Interviewer: We have two sequences to work from. The first is the target, a phosphotyrosine protein phosphatase from Sphingomonadales, possibly one domain of it.
Target: MKKVLFVCSQNRLRSPTAEQIFADHPGIEVSSAGTNADADNPLTPELVRWADMIFVMERTHREKLQRRFRGDLKSARIICLSIPDDYAFMDDGLVRLLRAKVGPHLPWKQPYQVVSGFSLATAPSPPHIRA
The second is the starting binder, a nanobody, numbered straight along its chain.
Starting binder: EVQLVESGGGLVQPGGSLRLSCAASGGTIYTSMTGWFRQAPGKEREFVAAITPASGYEAYADSVKGRFTISADNSKNTAYLQMNSLKPEDTAVYYCAKRDPSLGTDWGQGTLVTVSS

A model of the two together, with the target as the first chain:
Amino acid sequence: MKKVLFVCSQNRLRSPTAEQIFADHPGIEVSSAGTNADADNPLTPELVRWADMIFVMERTHREKLQRRFRGDLKSARIICLSIPDDYAFMDDGLVRLLRAKVGPHLPWKQPYQVVSGFSLATAPSPPHIRA
Amino acid sequence: EVQLVESGGGLVQPGGSLRLSCAASGGTIYTSMTGWFRQAPGKEREFVAAITPASGYEAYADSVKGRFTISADNSKNTAYLQMNSLKPEDTAVYYCAKRDPSLGTDWGQGTLVTVSS
Repeated sequence: MKKVLFVCSQNRLRSPTAEQIFADHPGIEVSSAGTNADADNPLTPELVRWADMIFVMERTHREKLQRRFRGDLKSARIICLSIPDDYAFMDDGLVRLLRAKVGPHLPWKQPYQVVSGFSLATAPSPPHIRA
Repeated sequence: EVQLVESGGGLVQPGGSLRLSCAASGGTIYTSMTGWFRQAPGKEREFVAAITPASGYEAYADSVKGRFTISADNSKNTAYLQMNSLKPEDTAVYYCAKRDPSLGTDWGQGTLVTVSS
């Protein structure tokens, strides 16, 4: 399970959109945060240590992350998406950009790994028909 | 509560086509993975196909690649399985499943597909 963190400034528009559209991608666990202290979910050392991959929306976010959380990054990959603060939450254009720019970095799972994401314990049994 | 209603099953000849529908209520399919599974008599339930519309993710079992296509219509909150070039070994009860990391897995009741001469 790869742990993926999306980062923008306020955690209100871009990074929550990314979190929502990738929430159910196989093989990853997602979260989002903001670099600003007044963000809805501010970056913490715990979140940064948790992440295997960090997607930032702008270069300034990467710079703040590297400066303020150097000791917490460990071996995490940081990828800058270069997506400006021009979009509302779940804007179709933003969703399309996020698919195109994030998708190539995500793991692609074999069908059996997709199956493990479904709970078969609650699956209905096929009806039995007796002659 | 999320409910899934499958439809579109029936009897079809080999080489024929069917389109299954999975209508969801009480939760969106757009940001969640929806899958199709099938179970033939005396066999284990097997994966057929899955889609997460928001991310653009799709997956297929090897046995159906090239013949089956999963799709979704977000405005109708419905997922579809287009089944072409049907074979007798495709005979099964087909189940729609919807997952959400927070809510687990919801299952439909199943729709029977019979492929026979």
Where on the target does the binder sit?

Designer: On a patch built from the target's Q20–P26 stretch, parts of M90–R99, W108, and the run from V114 to P127. Much of it is greasy, with charge at places such as D24 and R99. Everything said here about structure and binding is computed by models, not measured in an experiment.

Interviewer: Round one is D100Q, in CDR3 of the binder. What does D100 do beforehand?

Designer: It has no steady contact with the target. The swap removes a negative charge, and predicted binding stays about level, so the starting design remains the incumbent. Q100 finds no steady partner either. A few framework and CDR3 contacts shift slightly, without explaining much.

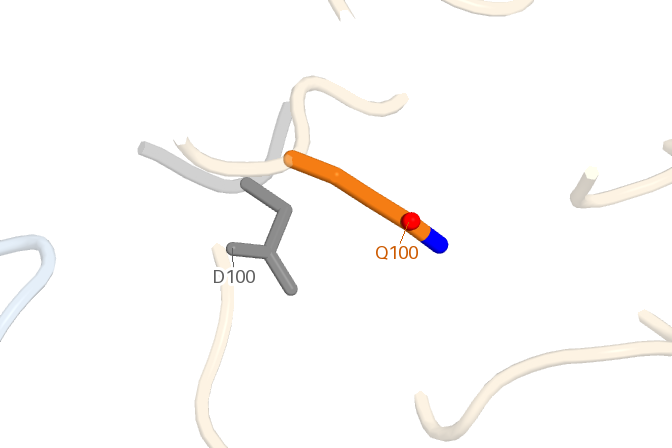
D100Q in close-up, with the old side chain gray and the new one orange; target residues would be blue, but none is close enough to draw. In every panel, a dashed line is a polar contact in that particular model; the description keeps to bonds found in a majority of the models.

Interviewer: The next round pairs S32Q in CDR1 with T52I in CDR2. What do the old residues reach?

Designer: Both only graze the target's D24. Together, the edits are predicted to boost binding, and the pair becomes the incumbent. Q32 still just grazes D24, while I52 now rests against it. The bulkier isoleucine may simply offer more contact surface, but the two edits aren't separated, so neither earns the credit.

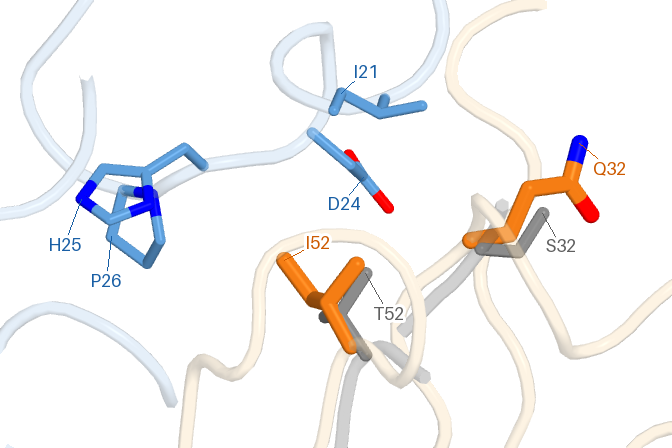
S32Q and T52I near target residues I21, D24, H25 and P26.

Interviewer: Then Y57H, in CDR2. What is Y57's job?

Designer: Its ring lies among the target's H25, P26, W108 and V114. With histidine there, the design is expected to be a far weaker binder, and the incumbent stays. The model can't place H57 with confidence. Histidine's smaller, more polar ring probably suits this largely greasy pocket less well.

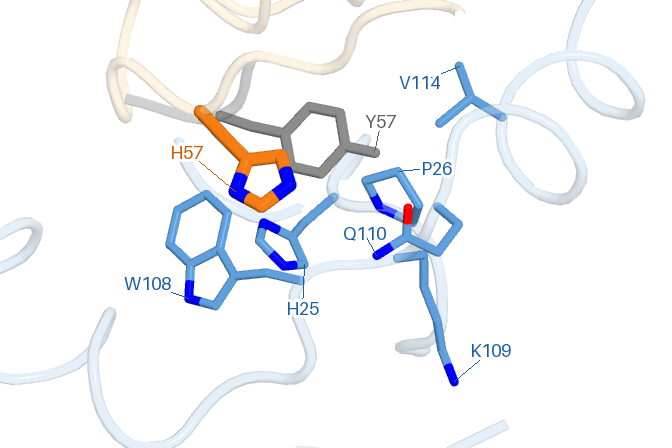
Y57H modelled onto the earlier pose, with target residues H25, P26, W108, K109, Q110 and V114.

Interviewer: Now G35I, in CDR1. Is G35 near anything?

Designer: It just brushes the target's F118. The edit is predicted to diminish binding severely, so it is dropped. No reliable placement emerges for I35. Going from no side chain to a branched, bulky one is probably too much for the space.

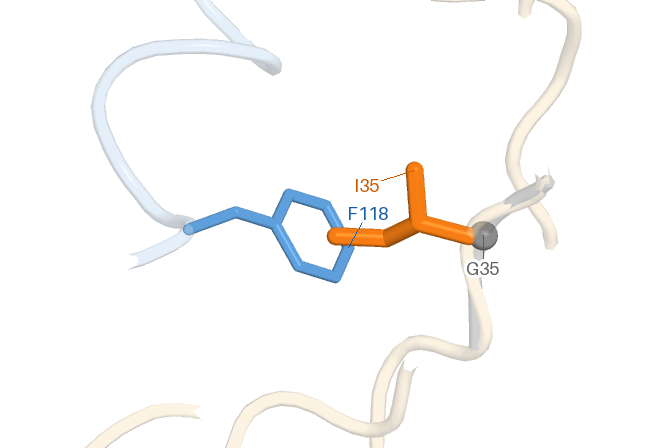
G35I modelled onto the earlier pose, beside target residue F118.

Interviewer: The following round joins I52S in CDR2 with R99S in CDR3. What is at stake?

Designer: I52 rests on the target's D24. The binder's R99 forms a salt bridge with that same D24, uses its side chain to hydrogen-bond the backbone of G117, and lies against G117 and F118. The double edit is expected to be a much weaker binder, and the incumbent holds. Neither serine is placed confidently. Serine can't replace arginine's charge, a likely factor, though the pair leaves the blame shared.

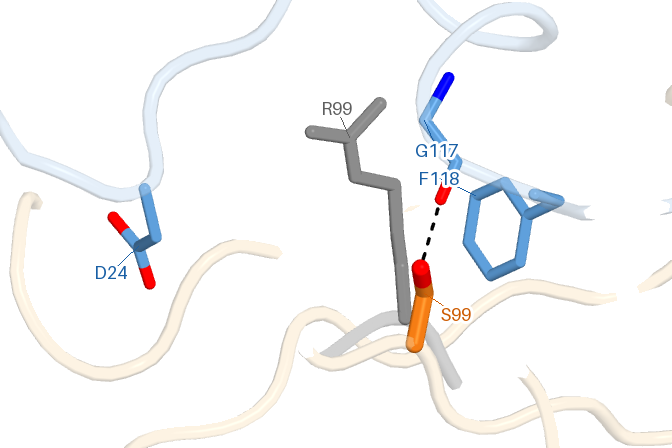
R99S, one of the two edits, near target residues D24, G117 and F118.

Interviewer: R99L comes alone. It keeps some bulk but has no charge. How does it fare?

Designer: Badly: predicted binding falls far below the incumbent's, which stays in place. The arginine's salt bridge to D24 and its hydrogen bond to G117 are things leucine cannot make, and the model has no trustworthy position for L99. Here the loss belongs to this position alone, which suggests that charge matters more than greasy bulk.

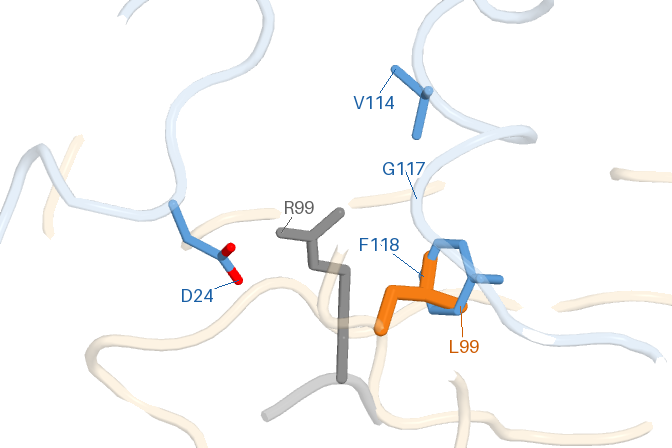
R99L modelled onto the earlier pose, near target residues D24, V114, G117 and F118.

Interviewer: Next, G35A in CDR1 goes with Y57F in CDR2. Remind us what they replace.

Designer: G35 brushes F118, and Y57 sits among H25, P26, W108 and V114. This pair is predicted to boost binding and becomes the new incumbent. A35 now lies against F118, while F57 keeps all four of the tyrosine's neighbors. A small methyl and a less polar ring both plausibly suit greasy surroundings, but the round doesn't say which edit helps.

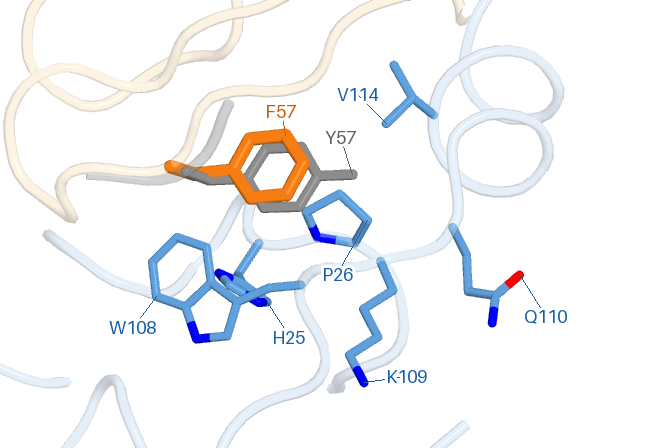
Y57F, one of the two edits, among target residues H25, P26, W108, K109, Q110 and V114.

Interviewer: What about A35P, at the position just changed?

Designer: A35 is resting on F118. With proline, the design is expected to be a far weaker binder, so alanine stays. P35 has no dependable placement. Proline is bulkier than alanine and stiffens the backbone, and either could be the trouble.

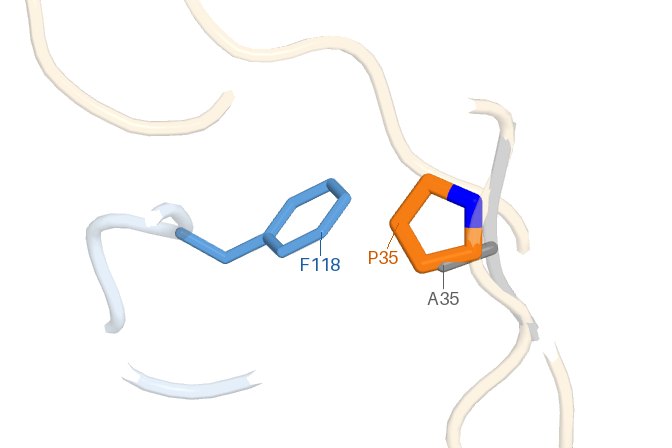
A35P modelled onto the earlier pose, beside target residue F118.

Interviewer: The next round combines T31S in CDR1 with F57M in CDR2. What do they start from?

Designer: T31 rests on the target's Q20, and F57 fills its place by H25, P26, W108 and V114. The pair is predicted to diminish binding, plainly but not drastically, and the incumbent is kept. S31 only grazes Q20 and D24. M57 keeps H25 and P26, picks up K109, and loses W108 and V114. Losing the aromatic ring may be part of it, though T31S could contribute.

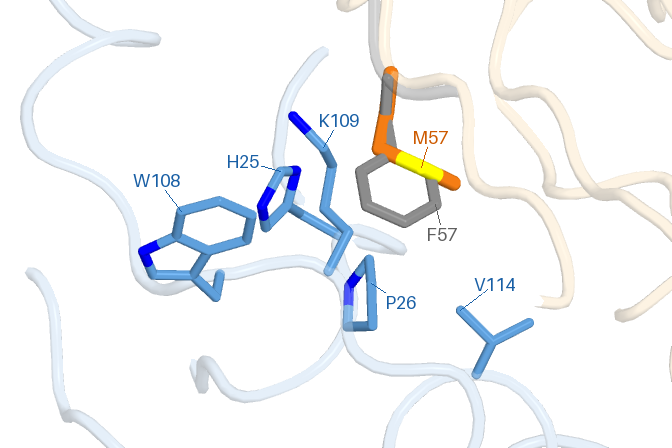
F57M, one of the two edits, near target residues H25, P26, W108, K109 and V114.

Interviewer: Now two CDR2 edits, A54Y and F57I. What does A54 contribute?

Designer: It nestles against the target's I21, and its backbone hydrogen-bonds the target's R99; F57 has its usual four neighbors. Predicted binding drops sharply, and the incumbent survives. Neither new residue is modelled confidently. A large ring in alanine's place and a lost ring at 57 are both plausible causes, and they can't be told apart.

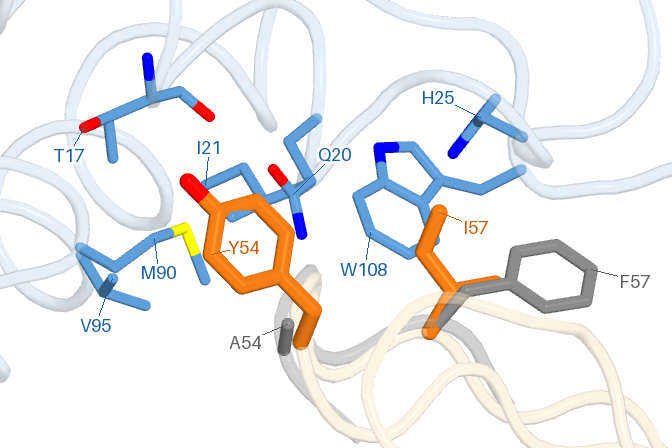
A54Y and F57I modelled onto the earlier pose, near target residues T17, Q20, I21, H25, M90, V95 and W108.

Interviewer: M33F in CDR1 is next, alongside A54S. What does M33 hold?

Designer: Its side chain meets P26, V114 and F118, and its backbone hydrogen-bonds D24; A54 still has I21 and R99 of the target. The double edit is expected to be a far weaker binder and is set aside. The model is unsure where F33 and S54 go. A rigid ring may fit less easily than flexible methionine, but A54S clouds the picture.

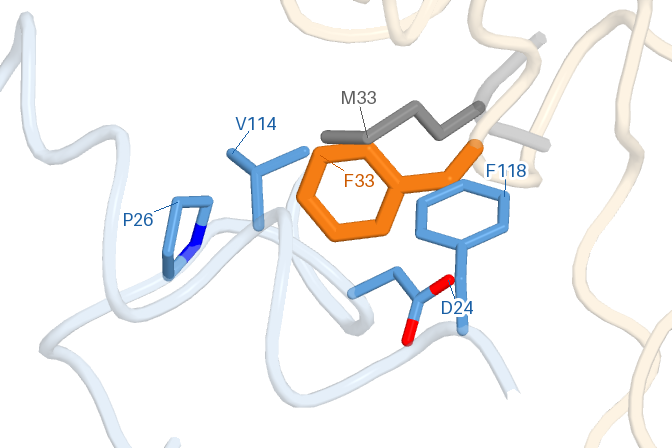
M33F, one of the two edits, near target residues D24, P26, V114 and F118.

Interviewer: And M33Y by itself?

Designer: The same methionine contacts are at risk, and this single edit is also predicted to diminish binding greatly. The incumbent stays. Y33 gets no convincing placement. Its ring is stiff and carries a polar hydroxyl, a probable mismatch with the greasy neighbors M33 has.

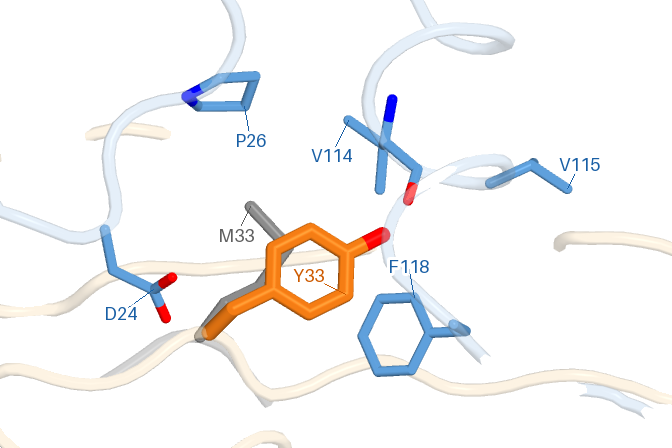
M33Y modelled onto the earlier pose, near target residues D24, P26, V114, V115 and F118.

Interviewer: S55Q and F57Y, both in CDR2, come together. What is S55 touching?

Designer: The target's F22, while F57 keeps its four neighbors. The pair is expected to be a much weaker binder, so the incumbent remains. Oddly, the contacts look richer: Q55 reaches F22 and H25 and hydrogen-bonds both H25 and the backbone of I21, and Y57 keeps every neighbor of the phenylalanine. The contacts don't explain the fall.

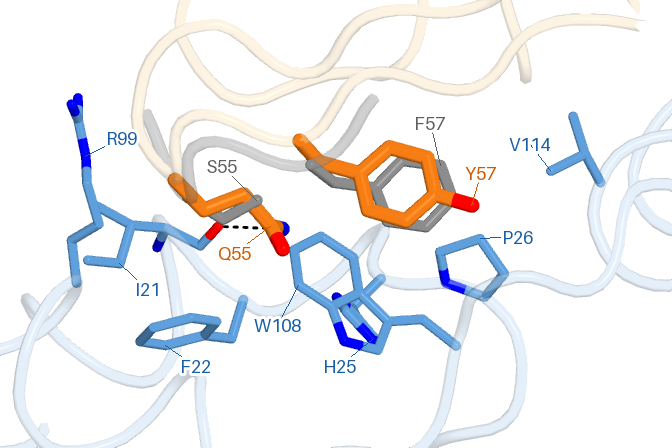
S55Q and F57Y near target residues I21, F22, H25, P26, R99, W108 and V114.

Interviewer: L103G, in CDR3, removes a whole side chain. What is it doing?

Designer: Nothing steady with the target. Taking it away is predicted to boost binding, and L103G joins the incumbent. G103 merely grazes G117, and the side chain of the binder's R99 now hydrogen-bonds G117's backbone instead of D24's. Shedding an unused greasy side chain may help, but the contacts give no firm reason.

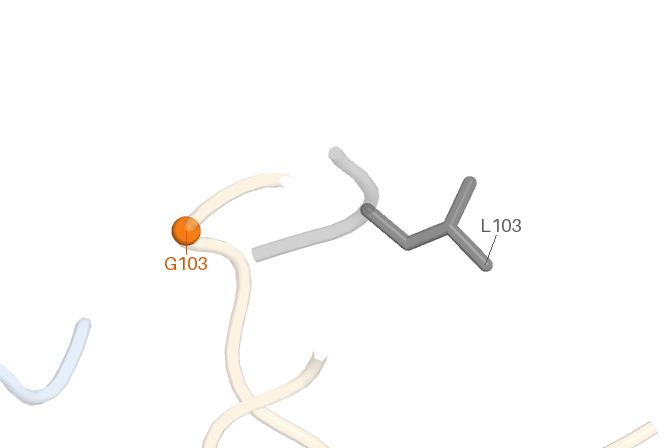
L103G, with the old binder laid onto the new pose; no target residue is close enough to draw.

Interviewer: T34G in CDR1 joins R99G in CDR3. What do they replace?

Designer: T34 has no steady target contact. R99 has its salt bridge to D24, its hydrogen bond to G117 and its packing on D24, G117 and F118. Predicted binding collapses relative to the incumbent, which stays. Neither glycine is placed reliably. Losing arginine's charge and reach is the likelier cause, though T34G isn't tested alone.

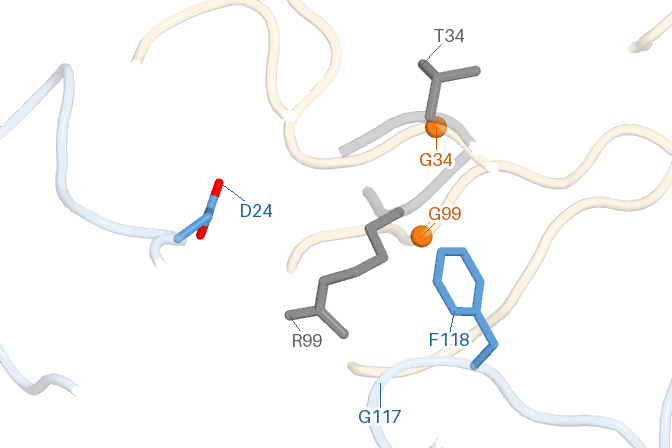
T34G and R99G near target residues D24, G117 and F118.

Interviewer: Next, M33T in CDR1 with S55F in CDR2?

Designer: M33 meets P26, V114 and F118, with its backbone bonded to D24; S55 touches F22. The pair is expected to be a far weaker binder, and the incumbent is unchanged. No firm placement exists for T33 or F55. Threonine is shorter and more polar than methionine, and phenylalanine much larger than serine, so either may be at fault.

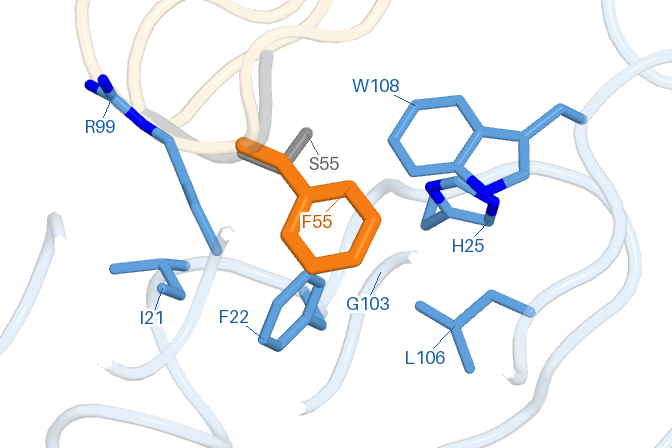
S55F, one of the two edits, modelled onto the earlier pose near target residues I21, F22, H25, R99, G103, L106 and W108.

Interviewer: Q32M and A54G make the next round. What is there now?

Designer: Q32 grazes D24; A54 touches I21 and bonds the target's R99 through its backbone. Together they are predicted to diminish binding, a plain loss, so both are dropped. M32 does settle against D24, and G54 keeps the backbone bond but loses I21. That missing methyl contact may matter, though the edits aren't separated.

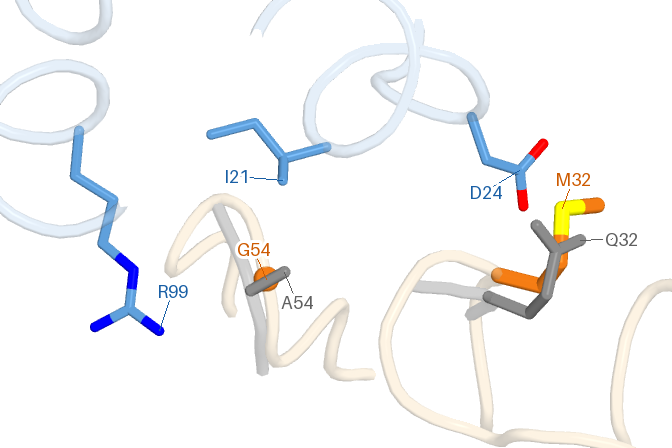
Q32M and A54G near target residues I21, D24 and R99.

Interviewer: And F57P, alone in CDR2?

Designer: F57 still has H25, P26, W108 and V114. Proline is expected to be a weaker binder, and the incumbent stands. P57 keeps only W108, and nearby contacts vanish too, including I52's with D24. A small, rigid side chain probably can't cover what the aromatic ring does.

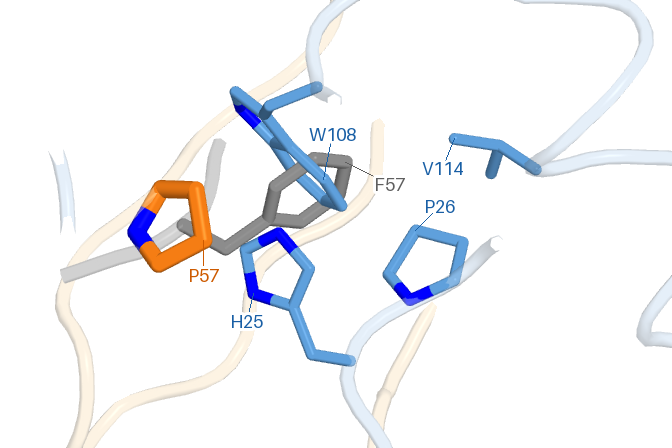
F57P near target residues H25, P26, W108 and V114.

Interviewer: So which design finishes best?

Designer: The one carrying S32Q, T52I, G35A, Y57F and L103G. It is predicted to be a far stronger binder than the start, with moderate confidence in its modelled interface.
Final binder: EVQLVESGGGLVQPGGSLRLSCAASGGTIYTQMTAWFRQAPGKEREFVAAIIPASGFEAYADSVKGRFTISADNSKNTAYLQMNSLKPEDTAVYYCAKRDPSGGTDWGQGTLVTVSS

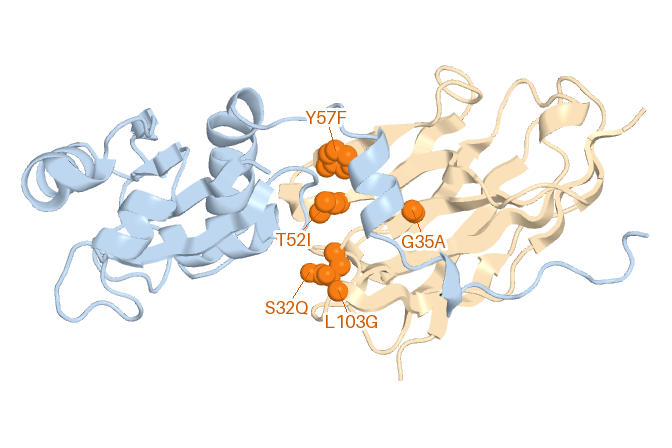
The whole final complex, with the target pale blue, the binder pale orange, and the side chains that differ from the start as orange spheres.

Interviewer: What does this target want from a binder?

Designer: The predictions favor an arginine at 99, facing the target's D24 and G117; leucine alone is heavily penalized, and serine and glycine fail in company. Position 57 wants an aromatic, greasy ring: phenylalanine or tyrosine keeps the contacts, while histidine and proline lose out alone. Position 33 favors methionine, with tyrosine clearly disfavored. At 35, tiny alanine sits well against F118, but isoleucine and proline don't.

Small residues look safest at 54 and 55, although every change there came with another edit. I52 and G103 belong to winning designs, I52 only as part of a pair. T105, W107 and R45 also make hydrogen bonds to the target's backbone, but they were never varied, so their importance is untested. Avoid bulk where the fit is tight, avoid losing the charge at 99, and don't trust a richer contact list by itself.